Side-chain changes in a minibinder against a Prevotellaceae lysozyme

The starting design was a 91-residue minibinder that the modelling could not place on its target with any certainty. That target was a lysozyme from Prevotellaceae, possibly just one domain of the protein. All structures and outcomes here are computed predictions, and none was checked at the bench.

Target sequence: MPKKYRNGITKQEANDLFISDLSVTEEGLRKRVKVPLFQCEFDALVSLLYNAGVDLKAPKLFTHLENKEYQAAAEEFKDIINRGTASEKGLRNRRLKEVDIFNNSNYINN

Starting binder: MSLDEFLLSLSEFINKSQGSDSSMVRAGPFPSSEAFVERLAWLFDEKISEKVRKASIKQLRRQLERAKENAAEEDKPAWEFYIKNFDELTA

The two are predicted to dock like this:
Amino acid sequence: MPKKYRNGITKQEANDLFISDLSVTEEGLRKRVKVPLFQCEFDALVSLLYNAGVDLKAPKLFTHLENKEYQAAAEEFKDIINRGTASEKGLRNRRLKEVDIFNNSNYINN
Amino acid sequence: MSLDEFLLSLSEFINKSQGSDSSMVRAGPFPSSEAFVERLAWLFDEKISEKVRKASIKQLRRQLERAKENAAEEDKPAWEFYIKNFDELTA
Repeated sequence: MPKKYRNGITKQEANDLFISDLSVTEEGLRKRVKVPLFQCEFDALVSLLYNAGVDLKAPKLFTHLENKEYQAAAEEFKDIINRGTASEKGLRNRRLKEVDIFNNSNYINN
Repeated sequence: MSLDEFLLSLSEFINKSQGSDSSMVRAGPFPSSEAFVERLAWLFDEKISEKVRKASIKQLRRQLERAKENAAEEDKPAWEFYIKNFDELTA
């Protein structure tokens, strides 16, 4: 984050920065996925890429999407958990929530 | 109504009800009337397995219910109509 944001940016400025970061992720996703997605599927993919990085490779996941194999694509989320690291358990839980959004429109609010 | 009539009618309704409201920023390629309709049409493709079809029916119905929940009050009866027709087509 640029230093200008550490010293009391307004709520509007923080929201504008968040929207800008999402725009980069969303543009990357639009270039990678040309098949129809429901909003819940799009939201889950954005959540994944925002967390794991806009440059996430995940070739099996995106190949499944290209082939309209949506359930198989959802299963590939579960492998993006940084196996063997301290983050693994937390990422596994996050991926399961993202899969539930993708498959069932079950958004988890606070 | 037939599947083709349902898809056309739903597409026209979505375009009218979700028009160019600039207060709602849509990210990526959906949900648009085109995306919604293409996913519904794919549900009736004979190439998908019955297990995938059943899971997809559940997901698509949840999407229709969510669209109704988020709709303006004047549009909710139309969404109810489309949900009933979806149930008939997928029975």

Each mutant was built on the best design so far, called the baseline, and compared with it. Substitutions always refer to the binder.

1. The first mutant combined Arg26→Asp, in a loop, with Trp42→His, in helix 2. Without a reliable starting pose, neither old residue had identifiable partners. Engineered into the starting design, the pair was predicted to tighten binding, and it became the baseline. The binder now had a defined position, with Asp26 against the target's Gln39 and His42 just grazing the target's Lys68. Since the substitutions came together, neither could be given the credit.

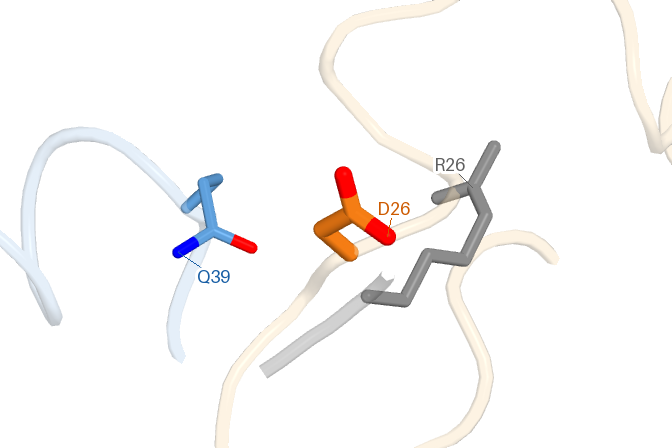
Arg26→Asp near the target's Gln39, with the old binder laid onto the new pose, the old side chain gray, the new one orange and target residues blue. Only one of the repeated predictions is pictured each time, with dashes for its possible hydrogen bonds; only those that persist from model to model count as bonds in the text.

2. Arg39→Phe replaced a helix 2 residue that lay against the target's Pro36, Phe38 and Tyr70, hydrogen-bonded to the backbone of that proline and formed a salt bridge with the target's Glu41. Under this substitution, the predicted interface became weaker. The mutant had no dependable pose, probably because a phenyl ring can supply nonpolar surface but neither of arginine's polar interactions.

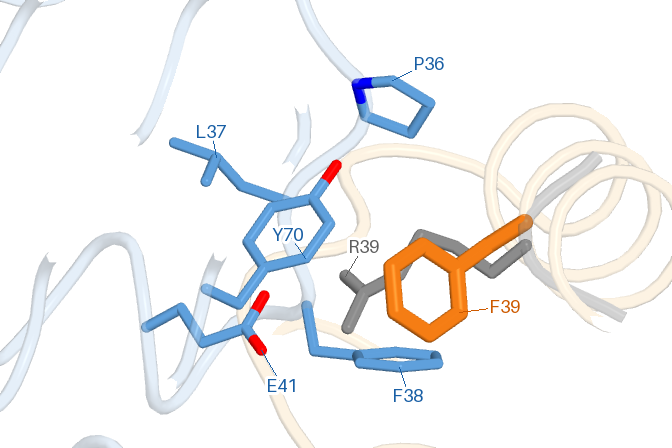
Arg39→Phe laid onto the earlier pose, with the target's Pro36, Leu37, Phe38, Glu41 and Tyr70.

3. Phe30→Leu and Ala35→Glu went in together. The loop residue Phe30 had rested on the target's Lys34, Val35 and Pro36, and Ala35 in helix 2 had touched the same proline. What the pair did, basically, was reduce predicted binding. The placement became uncertain. Losing the ring's broad surface or putting a charge beside the proline could each have been responsible.

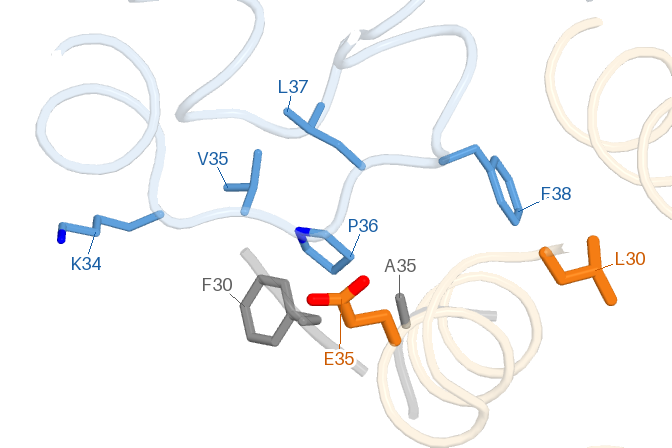
Phe30→Leu and Ala35→Glu laid onto the earlier pose, with the target's Lys34 through Phe38.

4. Leu60→Lys changed a helix 3 residue that sat against the target's Phe38. Edited this way, the binder was expected to bind far less strongly. No convincing pose remained. Leucine suits an aromatic neighbour, whereas lysine would probably have had to bury its charge, giving up water without a compensating partner.

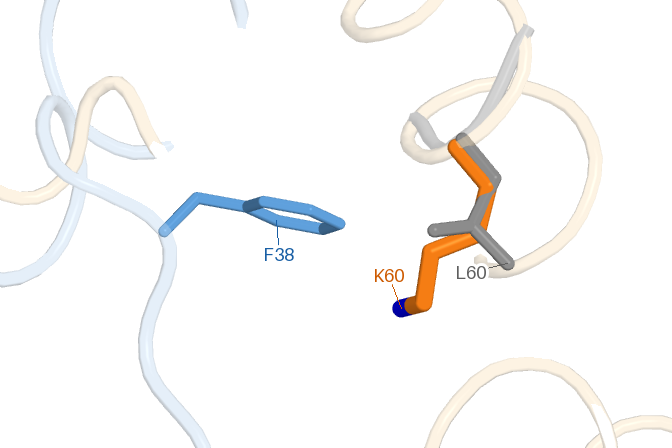
Leu60→Lys laid onto the earlier pose, with the target's Phe38.

5. Arg39→Leu returned to the arginine that touched the target's Pro36, Phe38 and Tyr70 and paired with its Glu41. In the baseline, this substitution was predicted to loosen binding. Again the binder could not be placed reliably. An aliphatic side chain had now fared like an aromatic one, which suggested that hydrophobic contact could not replace arginine's reach and charge.

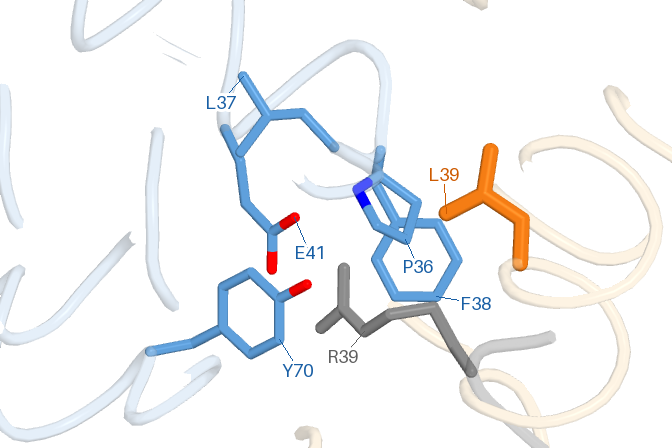
Arg39→Leu with the target's Pro36, Leu37, Phe38, Glu41 and Tyr70.

6. Ser56→Glu lengthened a helix 3 residue that had no consistent contact with the target. With this change, the modelled interface became much stronger, and the mutant took over as the baseline. Glu56 reached the target's Tyr70, and the binder shifted, giving up the hydrogen bonds from its Arg39 to the target's Pro36 backbone and from its Gln63 to the target's Ser105. Glutamate's extra length probably bridged a gap that serine could not, although the new seating may also have contributed.

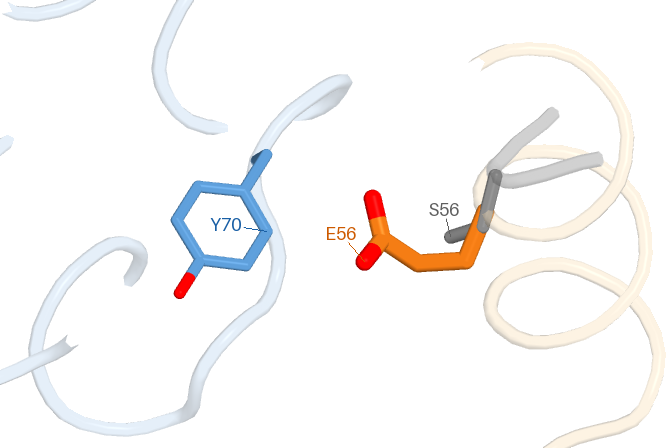
Ser56→Glu with the target's Tyr70.

7. Ala55→Ile enlarged a helix 3 residue that touched the target's Gln71. The computed effect was to reduce binding. Ile55 still met that glutamine, and the binder's Ala27 picked up a contact with the target's Phe42, so the contacts did not explain the decline. Isoleucine may simply have been too large or too greasy beside a polar side chain.

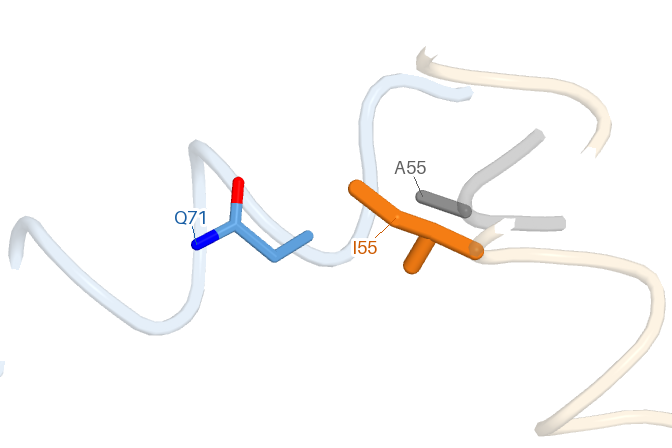
Ala55→Ile with the target's Gln71.

8. Phe36→Arg removed a helix 2 ring that lay against the target's Phe38. With this substitution, the binder was predicted to bind much less strongly. It no longer settled into a trustworthy pose. As at position 60, a charge had replaced a hydrophobic neighbour of the target's Phe38, suggesting that this ring needed nonpolar cover from both positions.

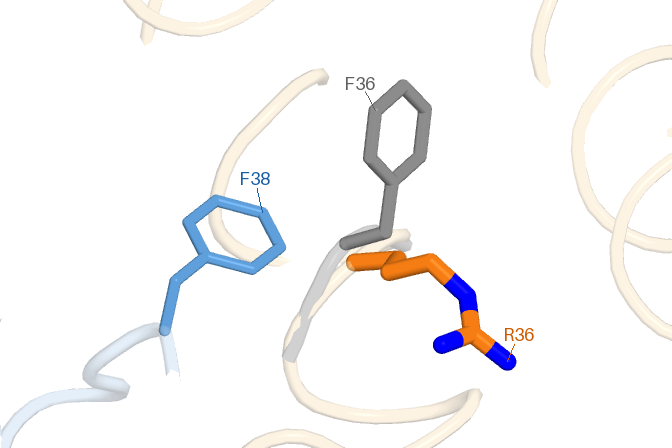
Phe36→Arg with the target's Phe38.

9. Ala35→Asn altered a helix 2 alanine that, in the current pose, touched the target's Phe38. Built into the baseline, it loosened modelled binding. Asn35 lay against the target's Pro36 instead and hydrogen-bonded to the target's Leu37 backbone, while the binder's Gln63 regained its bond to the target's Ser105. Two added hydrogen bonds apparently did not repay the lost contact with the ring. A preference for something small and nonpolar here would also fit the earlier double mutant containing Glu35.

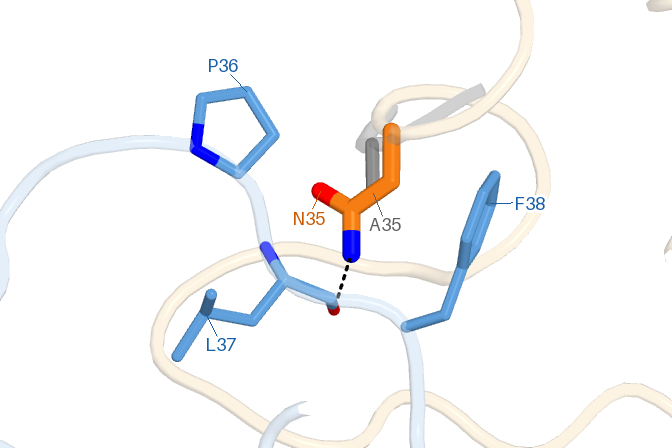
Ala35→Asn with the target's Pro36, Leu37 and Phe38.

10. Arg39→Trp put the largest side chain where arginine still touched the target's Pro36, Phe38 and Tyr70 and formed the salt bridge to its Glu41. Under this substitution, the predicted interface became far weaker. The pose was once more unresolved. All three replacements lacked a positive charge, making the lost salt bridge the likeliest common cause, perhaps compounded here by the indole's bulk.

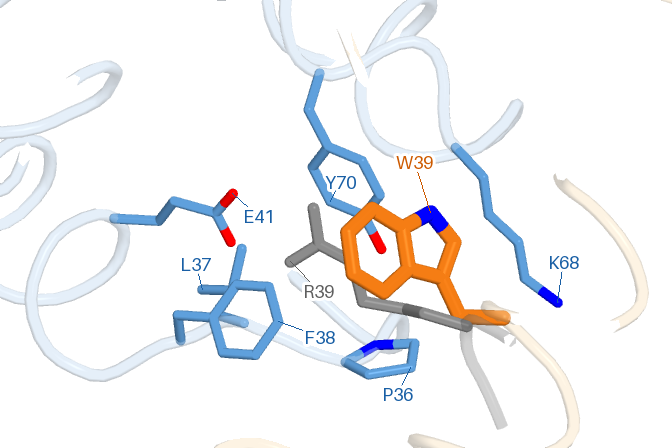
Arg39→Trp with the target's Pro36, Leu37, Phe38, Glu41, Lys68 and Tyr70.

11. Val25→Ser changed a loop residue that only brushed the target's Gln39. What it did, basically, was leave predicted binding about as it was, and the baseline was kept. Ser25 made no lasting contact with the target, so the valine's glancing touch had probably been worth little.

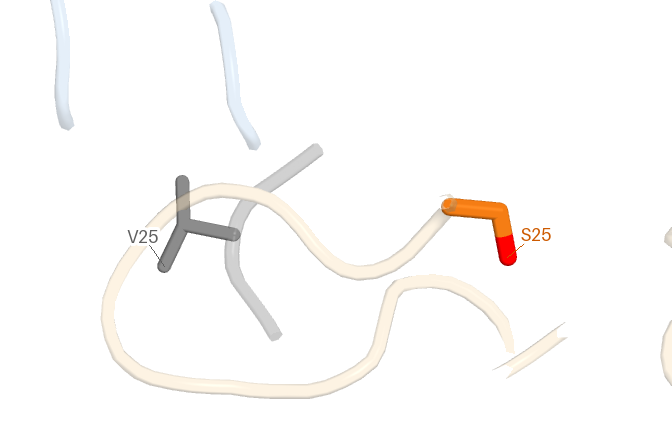
Val25→Ser, with the old binder laid onto the new pose and no target residue close enough to draw.

12. Gln63→Leu swapped a helix 3 amide lying against the target's Phe38 for a hydrocarbon. So edited, the binder was expected to bind less strongly. Leu63 kept the contact, but the pose moved. The binder's Arg62 traded its packing against the target's Asn104 for a hydrogen bond to it, and the binder's Arg66 bonded to the target's Ser105 backbone. These contacts gave no clear explanation, though a slender, polar-tipped glutamine may have suited this edge of the patch better than a branched side chain.

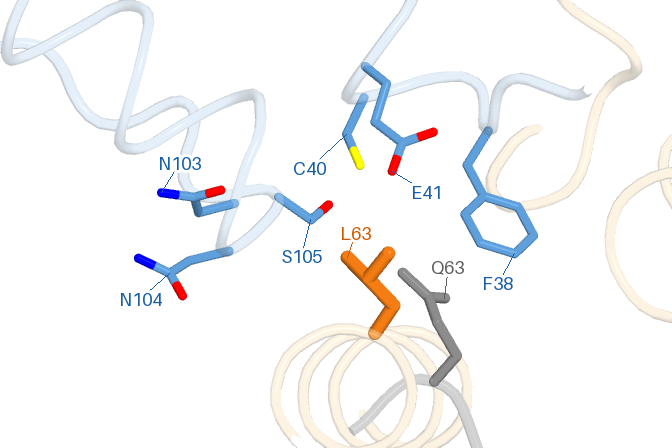
Gln63→Leu with the target's Phe38, Cys40, Glu41, Asn103, Asn104 and Ser105.

13. Arg62→Asn shortened a helix 3 residue that hydrogen-bonded to the target's Asn103 backbone and leaned on its Asn104. Engineered into the baseline, the substitution roughly preserved predicted binding and was not carried forward. Asn62 had no persistent partner on the target. The arginine's contacts were probably exposed enough that water could replace them at little cost.

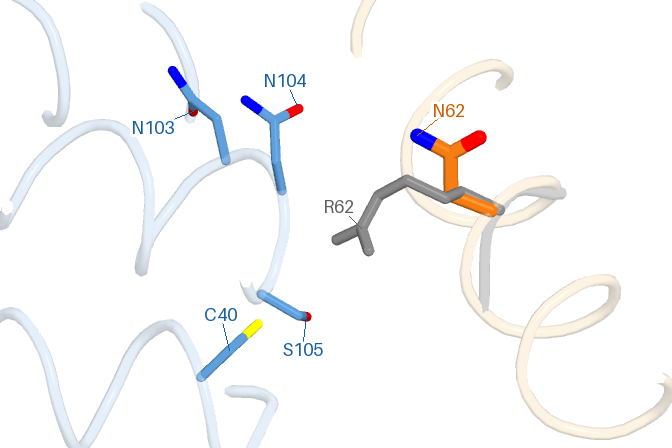
Arg62→Asn with the target's Cys40, Asn103, Asn104 and Ser105.

14. Glu56→Asp kept the charge but removed one methylene from the helix 3 residue resting on the target's Tyr70. With this change, the computed interface became much weaker. Asp56 only skimmed the target's Lys68 and Tyr70, and a restored hydrogen bond between the binder's Gln63 and the target's Ser105 did not compensate. Together with the original serine, this suggested that the position needed reach and that negative charge alone was not enough. Aspartate is also less comfortable in a helix.

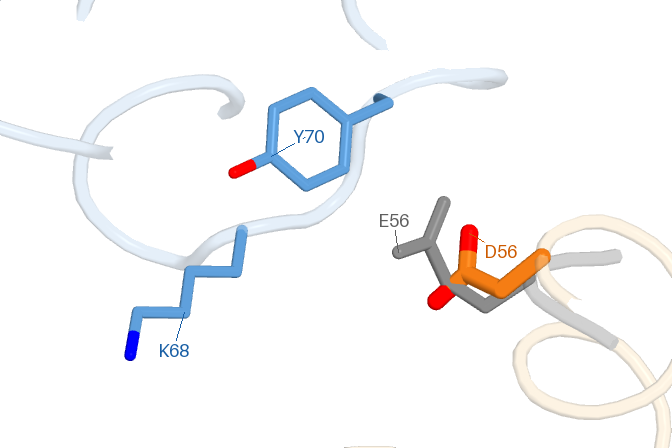
Glu56→Asp with the target's Lys68 and Tyr70.

15. Ala55→Thr revisited the helix 3 alanine next to the target's Gln71. It left modelled binding essentially unchanged, so the baseline stayed. Thr55 kept that contact while the pose shifted. Threonine branches at the same carbon as isoleucine, so the earlier loss more likely reflected size or hydrophobicity than branching itself.

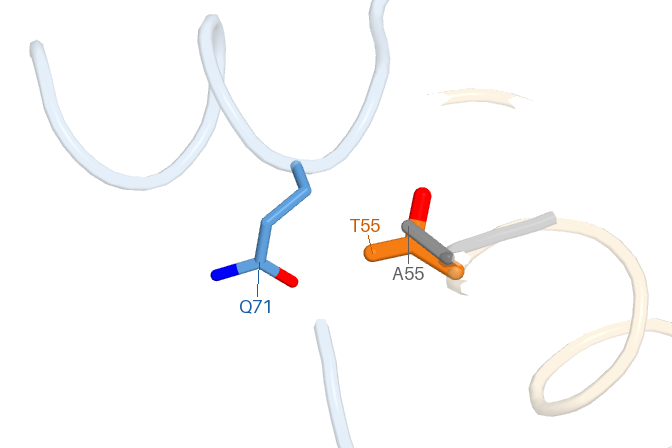
Ala55→Thr with the target's Gln71.

16. Gln59→Leu replaced a helix 3 residue that touched the target's Phe38 and hydrogen-bonded to its Glu41. With this substitution, the binder was predicted to bind more strongly, and the mutant became the baseline. Leu59 nestled against the target's Tyr70, Gln71 and Asn103. The binder's Val52 and Glu56 both gained contact with the target's Glu69, and Glu56 hydrogen-bonded to the target's Tyr70 backbone, while the binder's Arg39 lost touch with the target's Pro36. Leucine probably seated helix 3 more snugly, outweighing the lost hydrogen bond.

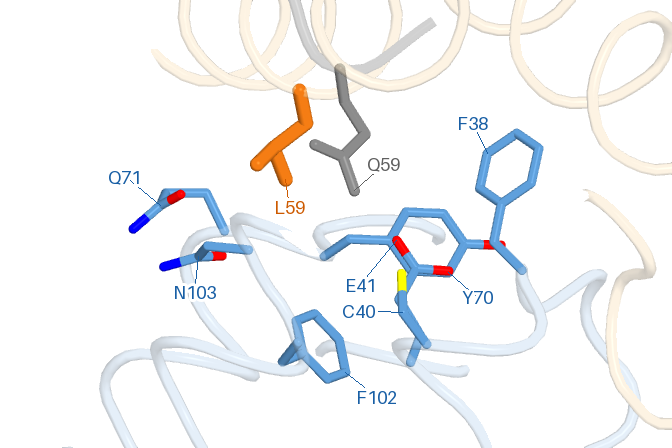
Gln59→Leu with the target's Phe38, Cys40, Glu41, Tyr70, Gln71, Phe102 and Asn103.

17. Phe30→Val was paired with Gln63→Thr. By now the loop's Phe30 had no regular target contact, while Gln63 in helix 3 still lay against the target's Phe38. Introduced into the baseline, the pair was predicted to loosen binding. Thr63 kept its contact, the binder's Val30 and Arg39 touched the target's Pro36, and the binder's Leu59 reached the target's Phe38. However, the binder's Glu56 lost its contact with the target's Glu69 and its hydrogen bonds to the target's Tyr70 and Gln71 backbone. That may explain the decline, which could not be pinned on either substitution.

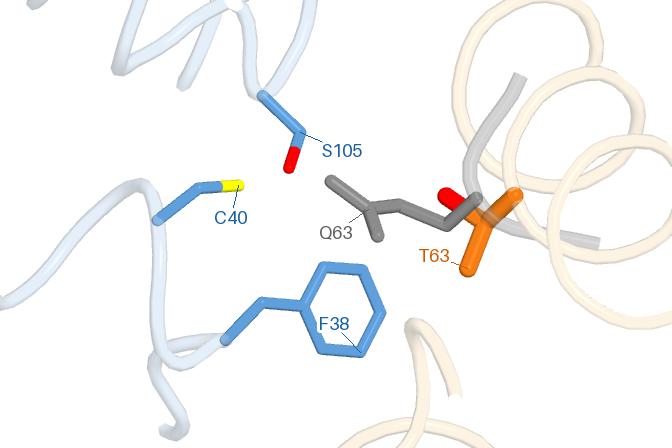
Gln63→Thr with the target's Phe38, Cys40 and Ser105.

The best design overall was mutant 16, carrying Arg26→Asp, Trp42→His, Ser56→Glu and Gln59→Leu. It was predicted to bind far better than the starting design, with a confidently modelled interface formed by helices 2 and 3.

Final binder: MSLDEFLLSLSEFINKSQGSDSSMVDAGPFPSSEAFVERLAHLFDEKISEKVRKAEIKLLRRQLERAKENAAEEDKPAWEFYIKNFDELTA

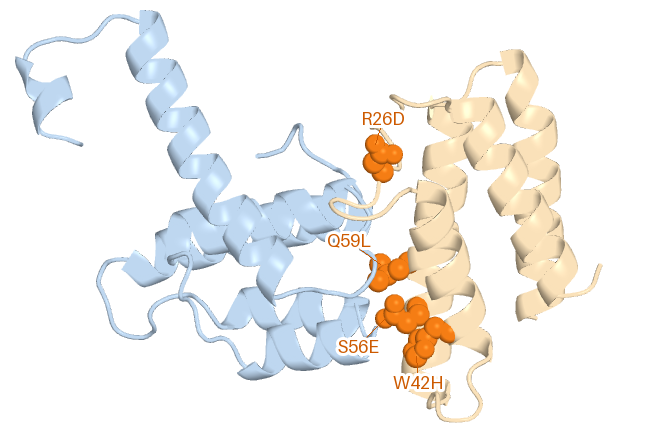
The final complex, with the target pale blue, the binder pale orange and the side chains that differ from the start as orange spheres.

Taken together, the predictions favored a binder that covered the target's Phe38 and Tyr70. Around the phenylalanine, they called for hydrophobic residues at binder positions 36 and 60, a small alanine at 35 and glutamine at 63. Arginine was preferred at 39, where it touched both rings and paired with the target's Glu41. Beside the tyrosine, the favored residues were leucine at 59 and a glutamate at 56, long enough to lie against it and bond to the target's backbone. Binder position 55 accepted alanine or threonine, while 25 and 62 tolerated losing their contacts.

The predictions disfavored positive charges at binder positions 36 and 60, hydrophobic replacements at 39, short side chains at 56, isoleucine at 55, asparagine at 35 and leucine at 63. Extra hydrogen bonds at the rim were a poor guide, since several mutants gained them and still lost predicted affinity. What the models favored was a close fit around the target's two rings, with the salt bridge to its Glu41 intact.